# Mutating a minibinder against an alphaproteobacterial phosphoesterase

Target phosphoesterase: MRMHAVWKTRAVLLAMILAFSLSSKKVEKLGDTYQIVLPVLALGCSAVNGQAVDFFVRYWVQWGIVHGSKAALGDAKINQRPNGNYSGMPSGHTATAVLGASNLVHECLTGSPWVKGVVILTAGFVGGSRIESEAHTIWQVLAGALVGWLTERAFRKMSPLAWMRQARQWLAARFGRGQA

Starting 63-residue minibinder: MSIYQKISTTLQKLMTITGARRDKNLDDGDDAGAERDADIVLLLAMINAIAIFLIYKEEKANQ

This is the structural model for those sequences.
């Protein structure tokens, strides 16, 4: 294992501990804290790995899916939270936490299975905290987890910038007599 | 056994089966298959983490 991987793991663990120490210890507030902490750490790690744009695009894709779904589903039963309010499907806290945790597991925490476990359990805690606070149903939380997991896989084979370059080249070839 | 415990047990069995398939794909040189299987295990682990939290809350509520 290279020295860089060890320091990333230590930095993630330290930041997780610090976030816990500084947060209110109420279940809902800890969930609020970690749905921010997980993607921020994932962005930081992605930035160190030269992949900040990749994570930034993934984050906003998941955000767009979550909020687009909430708006499109309107007054549908599946969109109703346990507290009677709408805009419940899917859980944004859960999608964000799972996106961040999945990225950390894949890109930062190589060689440290127990720190991966801590990060995964923290994401699960974020999801569970939404159910505990009656902000979301289990189905809204599971859908959020799926969205976060799916969007973390985005651009694994080709970066967003490479995708945009390829799309421009394809369009030029179709309409502008490509340069061959 | 509670519904959440049954779900968690099933998820753990699925993680074990999929993890074994990942290892076989690595040994066979199928890196794409192994990557897919590792991602599936991760999803199952995230769902199991939610179930574990719910088991904990259920047990605490019964004390």

The site is a largely nonpolar face of the target's helices, with His106, Trp149 and Arg153 at one end, Gly124 and Gly128 along it, and Glu132 at the other end. The binder's second helix lies against it. Every structure and effect on binding described here comes from computation rather than experiment. Each trial mutates the working design, the best binder so far.

## Trial 1: leucine 54 to methionine

Problem. In the second helix, binder Leu54 touches target Ile131. How does a longer, more flexible side chain fare?

Solution. The calculation disfavors it. Met54 reaches target Ile138 as well, but binder Asp39 loses its backbone hydrogen bond with target Trp149, a cost that may outweigh the added packing.

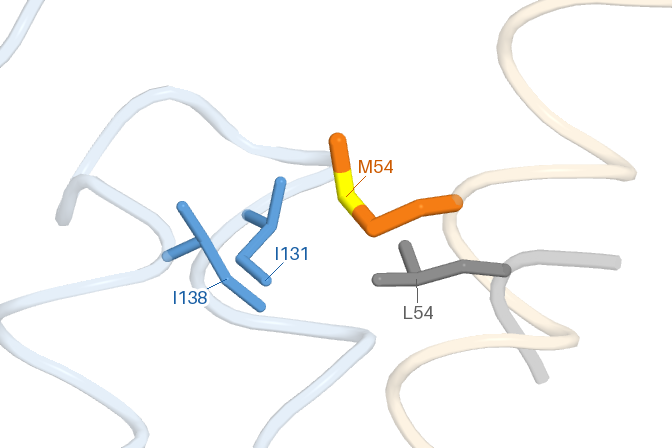
Leucine 54 (gray) to methionine (orange), with target Ile131 and Ile138 (blue). In every panel, a dashed line is a polar contact in that particular model; the text follows the consensus of the predictions, so the two can differ.

## Trial 2: phenylalanine 53 to leucine

Problem. Binder Phe53 lies against target Phe125, Gly128 and Glu132. What happens with leucine?

Solution. It is strongly disfavored, and the binder can no longer be placed reliably. A flat ring probably covers the surface over glycine better than a branched chain.

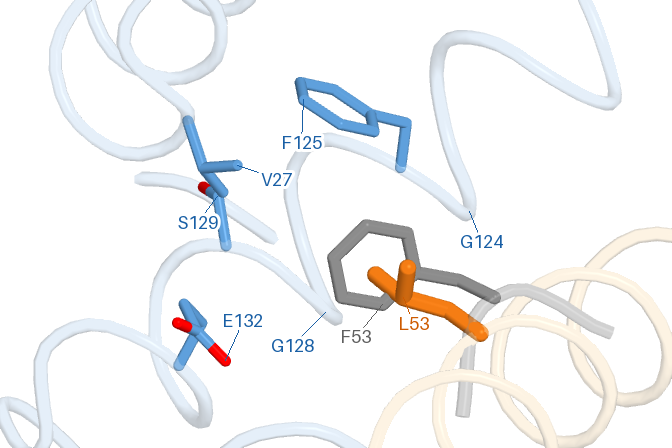
Phenylalanine 53 to leucine, with target Phe125, Gly128 and Glu132.

## Trial 3: leucine 43 to threonine

Problem. Binder Leu43 rests on target Trp149. How does smaller, polar threonine compare?

Solution. The calculation strongly disfavors it and finds no dependable arrangement of the complex. Lost nonpolar contact with the tryptophan is a plausible cause.

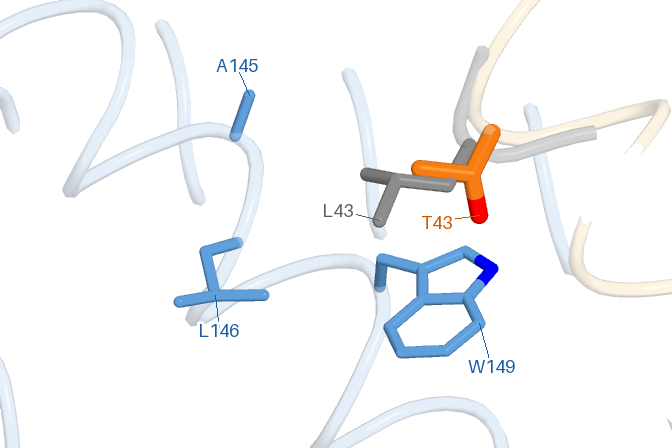
Leucine 43 to threonine, overlaid on the earlier pose, with target Ala145, Leu146 and Trp149.

## Trial 4: leucine 43 to isoleucine

Problem. What if binder Leu43, still against target Trp149, becomes its isomer?

Solution. This too is strongly disfavored, with the binder's placement uncertain. Isoleucine and threonine both branch next to the backbone, suggesting that shape or helix stability matters beyond hydrophobicity.

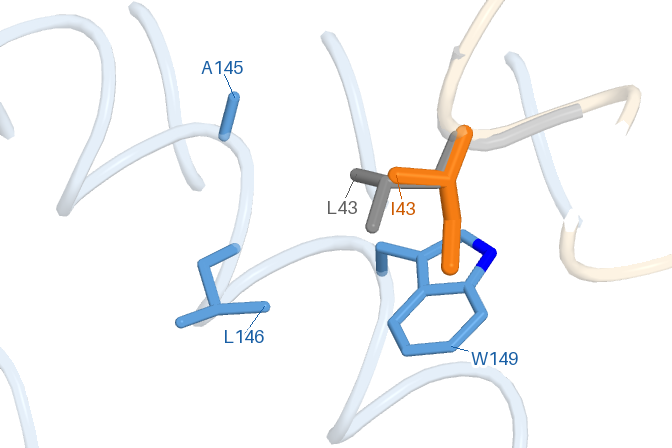
Leucine 43 to isoleucine, overlaid on the earlier pose, with target Ala145, Leu146 and Trp149.

## Trial 5: alanine 45 to valine

Problem. Binder Ala45 touches target Ile120. What does a little more bulk do?

Solution. Valine is heavily disfavored, and no trustworthy complex emerges. Its branch may crowd the interface or destabilize the helix.

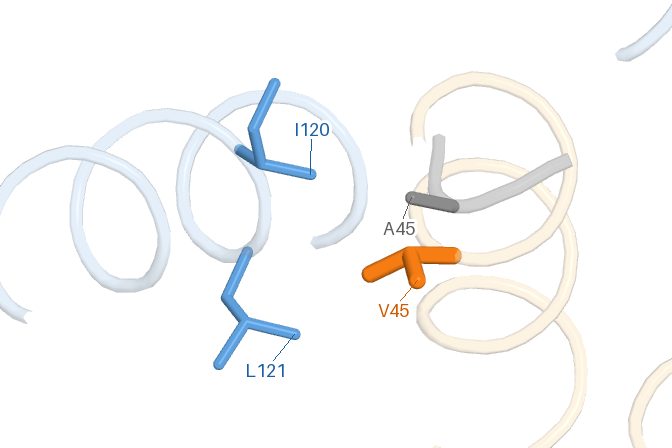
Alanine 45 to valine, with target Ile120 and Leu121.

## Trial 6: alanine 45 to leucine

Problem. Leucine branches farther from the backbone. How does it fare replacing binder Ala45 beside target Ile120?

Solution. It is disfavored, though less severely than valine. Leu45 contacts target Gly117, Ile120 and Leu121, while binder Asp39 and Leu42 lose contacts. The bulk may nudge the helix out of position.

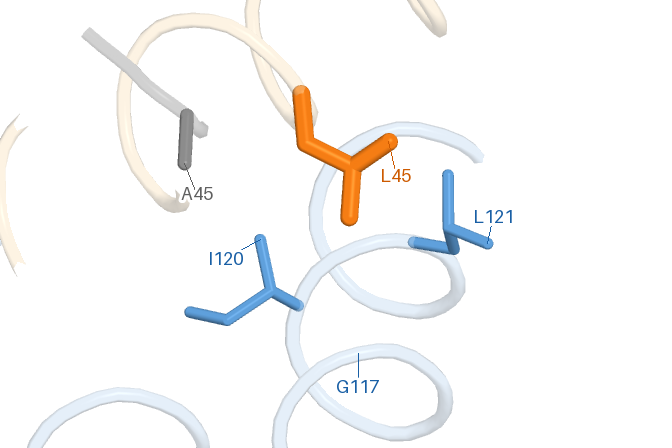
Alanine 45 to leucine, with target Gly117, Ile120 and Leu121.

## Trial 7: leucine 42 to alanine

Problem. Binder Leu42 sits among target Ser102, Val105 and Ile120. What follows from shortening it?

Solution. The calculation strongly disfavors alanine and cannot settle where the binder sits. A methyl group probably leaves this space unfilled.

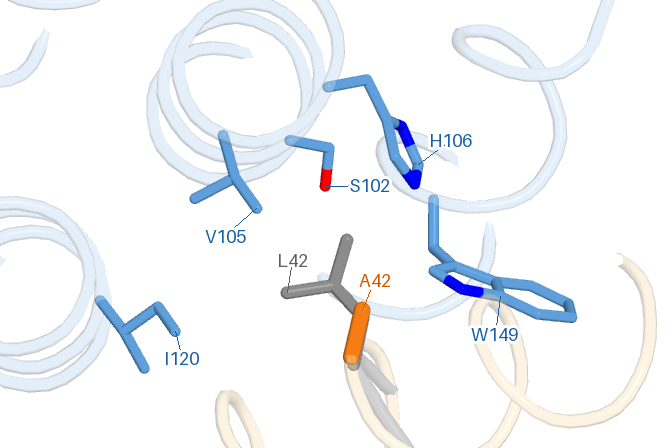
Leucine 42 to alanine, overlaid on the earlier pose, with target Ser102, Val105 and Ile120.

## Trial 8: isoleucine 47 to glutamine

Problem. The working design is still the original, whose Ile47 touches target Leu142. How does a polar amide do here?

Solution. The calculation favors it, and it joins the working design. Gln47 contacts target Leu142 and Ala145 and hydrogen-bonds to the Leu142 backbone. Binder Ala45 and Met46 lose some packing, but the first helix brings Tyr4 and Ile7 against target Ile138, with Ile7 also reaching target Trp139. The hydrogen bond and broader interface may both contribute.

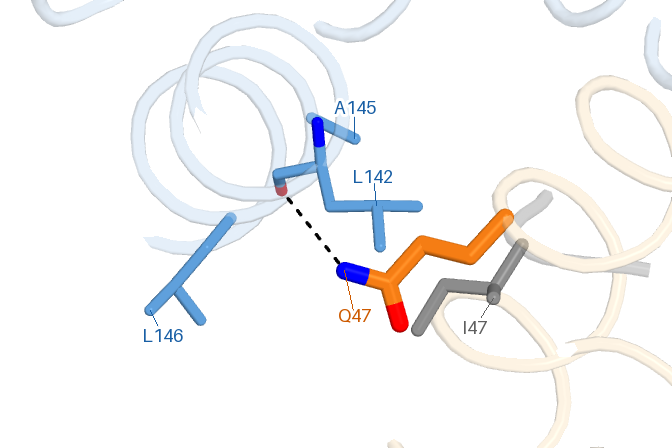
Isoleucine 47 to glutamine, with target Leu142, Ala145 and Leu146.

## Trial 9: isoleucine 50 to threonine

Problem. Binder Ile50 meets target Gly124, Gly127 and Val141. What does a smaller side chain bearing a hydroxyl do?

Solution. Threonine is favored and is carried forward with Gln47. It stays against both glycines and hydrogen-bonds to the backbone of target Gly124, while binder Met46 and Phe53 gain contacts with target Ala123 and Val27, respectively. Glycines leave their backbone accessible, which likely suits a short polar partner.

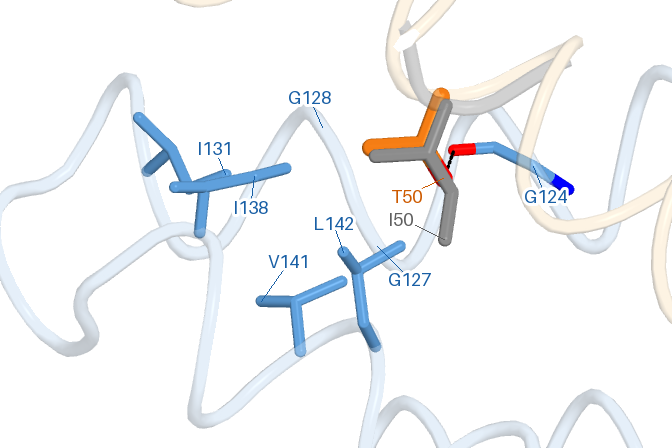
Isoleucine 50 to threonine, with target Gly124, Gly127 and Val141.

## Trial 10: isoleucine 3 to tyrosine

Problem. In the first helix, binder Ile3 only grazes target Trp139. How does tyrosine compare?

Solution. The calculation is indifferent, so Ile3 stays. Tyr3 touches target Ile138 and hydrogen-bonds to Trp139, but binder Ile7 loses that tryptophan, perhaps canceling the gain.

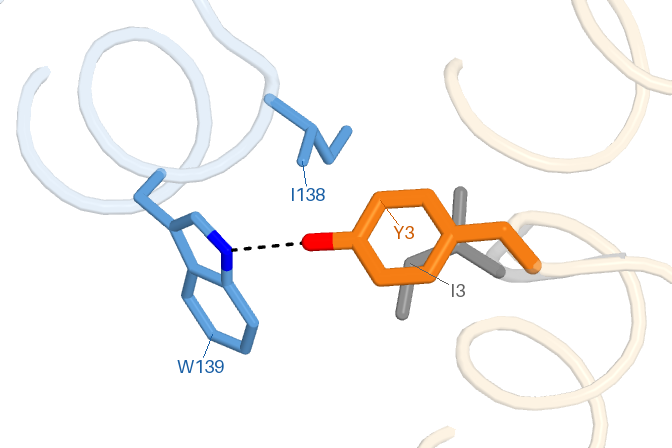
Isoleucine 3 to tyrosine, with target Ile138 and Trp139.

## Trial 11: glutamine 47 to tryptophan

Problem. Back in the second helix, binder Gln47 touches target Leu142 and Ala145, hydrogen-bonding to the former's backbone. What does a large ring do?

Solution. Tryptophan is strongly disfavored, although it keeps those interactions. Binder Ile7 loses target Ile138 and Trp139, and binder Thr50 loses target Gly127. The ring may wedge these other parts of the interface apart.

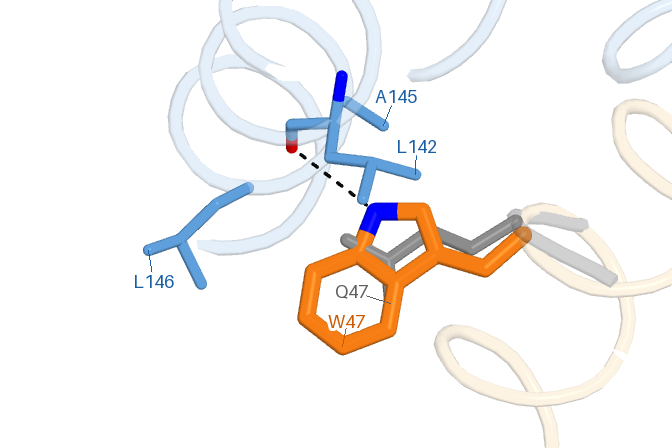
Glutamine 47 to tryptophan, with target Leu142, Ala145 and Leu146.

## Trial 12: isoleucine 40 to valine

Problem. Binder Ile40 leans on target Trp149. Does removing one carbon matter?

Solution. The mutation is neither favored nor disfavored, and Ile40 remains. Valine keeps the contact, so the extra carbon seems dispensable.

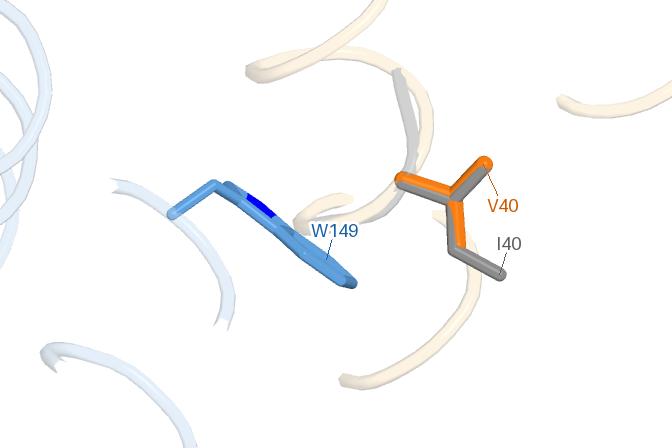
Isoleucine 40 to valine, with target Trp149.

## Trial 13: alanine 49 to leucine

Problem. Binder Ala49 touches target Leu121. How does a larger nonpolar side chain fare?

Solution. The calculation heavily disfavors it, yielding no credible binding geometry. The helices probably approach too closely here to admit leucine.

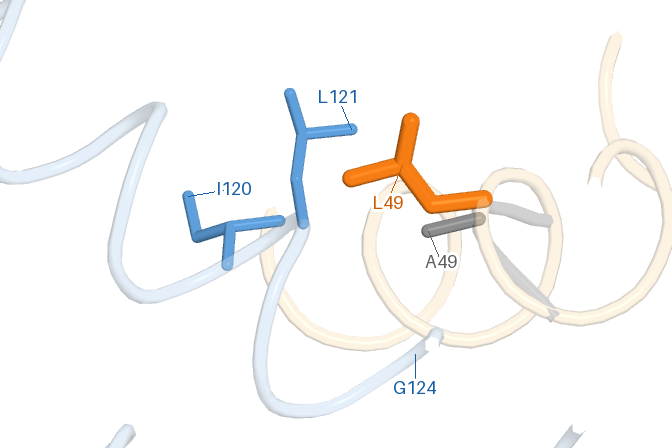
Alanine 49 to leucine, overlaid on the earlier pose, with target Ile120, Leu121 and Gly124.

## Trial 14: phenylalanine 53 to tyrosine

Problem. Binder Phe53 now contacts target Val27, Phe125, Gly128 and Glu132. What does adding a hydroxyl do?

Solution. The result is about level, and Phe53 is retained. Tyr53 keeps target Phe125 and Gly128, loses Val27 and hydrogen-bonds to Glu132, which also gains a salt bridge with binder Lys57. The shared ring appears to matter most.

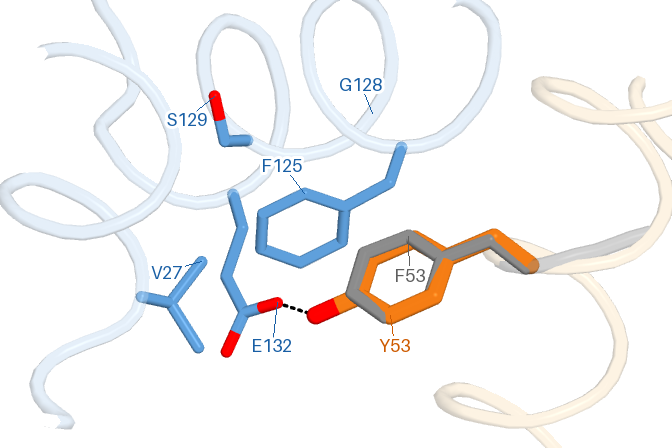
Phenylalanine 53 to tyrosine, with target Val27, Phe125, Gly128 and Glu132.

## Trial 15: arginine 36 to glutamate

Problem. Binder Arg36 lies against target Arg153. What comes of reversing the binder residue's charge?

Solution. The calculation shows no clear preference, so Arg36 stays. Glu36 forms a salt bridge with target Arg153, but binder Asp39 loses packing against that arginine, possibly an even trade.

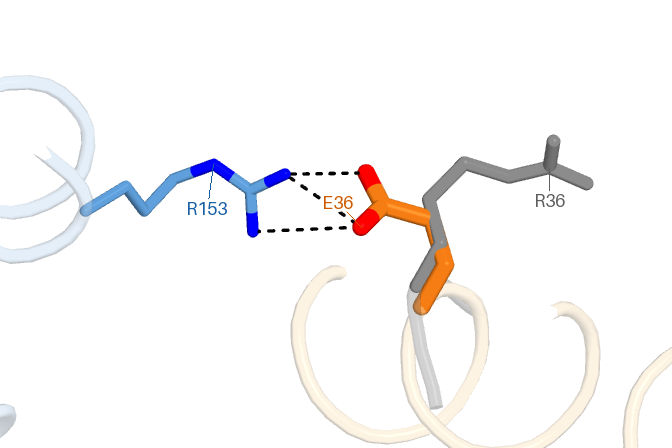
Arginine 36 to glutamate, with target Arg153.

## Trial 16: lysine 57 to arginine

Problem. Binder Lys57 touches target Glu132. How does a different positive group compare?

Solution. Neither is favored over the other, and Lys57 is kept. Arg57 adds a salt bridge to target Glu132, so the contacts alone do not explain the tie.

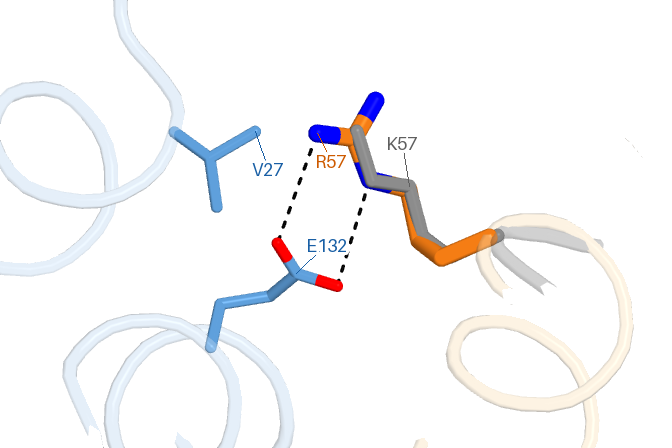
Lysine 57 to arginine, with target Val27 and Glu132.

## The resulting design

The best design carries isoleucine 47 to glutamine and isoleucine 50 to threonine. The calculation strongly favors it over the start and predicts its interface with confidence.

Final sequence: MSIYQKISTTLQKLMTITGARRDKNLDDGDDAGAERDADIVLLLAMQNATAIFLIYKEEKANQ

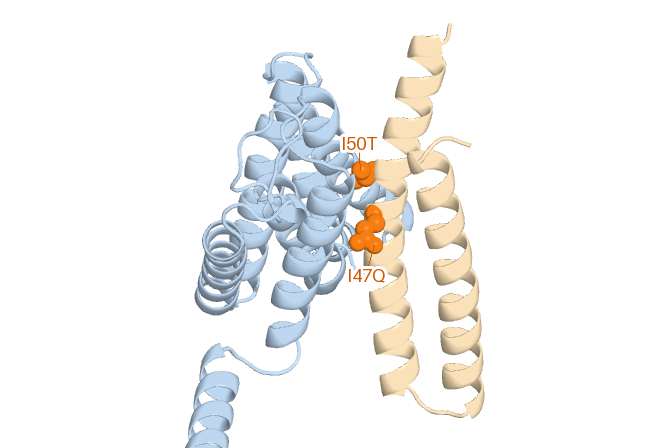
The final complex, with the target pale blue, the binder pale orange, and binder Gln47 and Thr50 as orange spheres.

## What this target wants from a binder

The predictions favor a closely fitted, mostly nonpolar helix: Leu42 against target Val105 and Ile120, Leu43 against target Trp149, and an aromatic ring at 53 over target Phe125 and Gly128. Within that face, they favor polar side chains that reach the target's backbone, glutamine at 47 for Leu142 and threonine at 50 for Gly124. In the model, binder Met46 and the first helix add packing, and binder Glu35 and Asp39 pair with target Arg153 and Arg156, though no trial isolates those contributions.

The predictions disfavor enlarging binder Ala45 or Ala49, shrinking Leu42, branching near the backbone at 43, tryptophan at 47, leucine at 53 and methionine at 54. Extra hydrogen bonds or salt bridges from positions 3, 36, 53 and 57 bring no clear gain in predicted binding.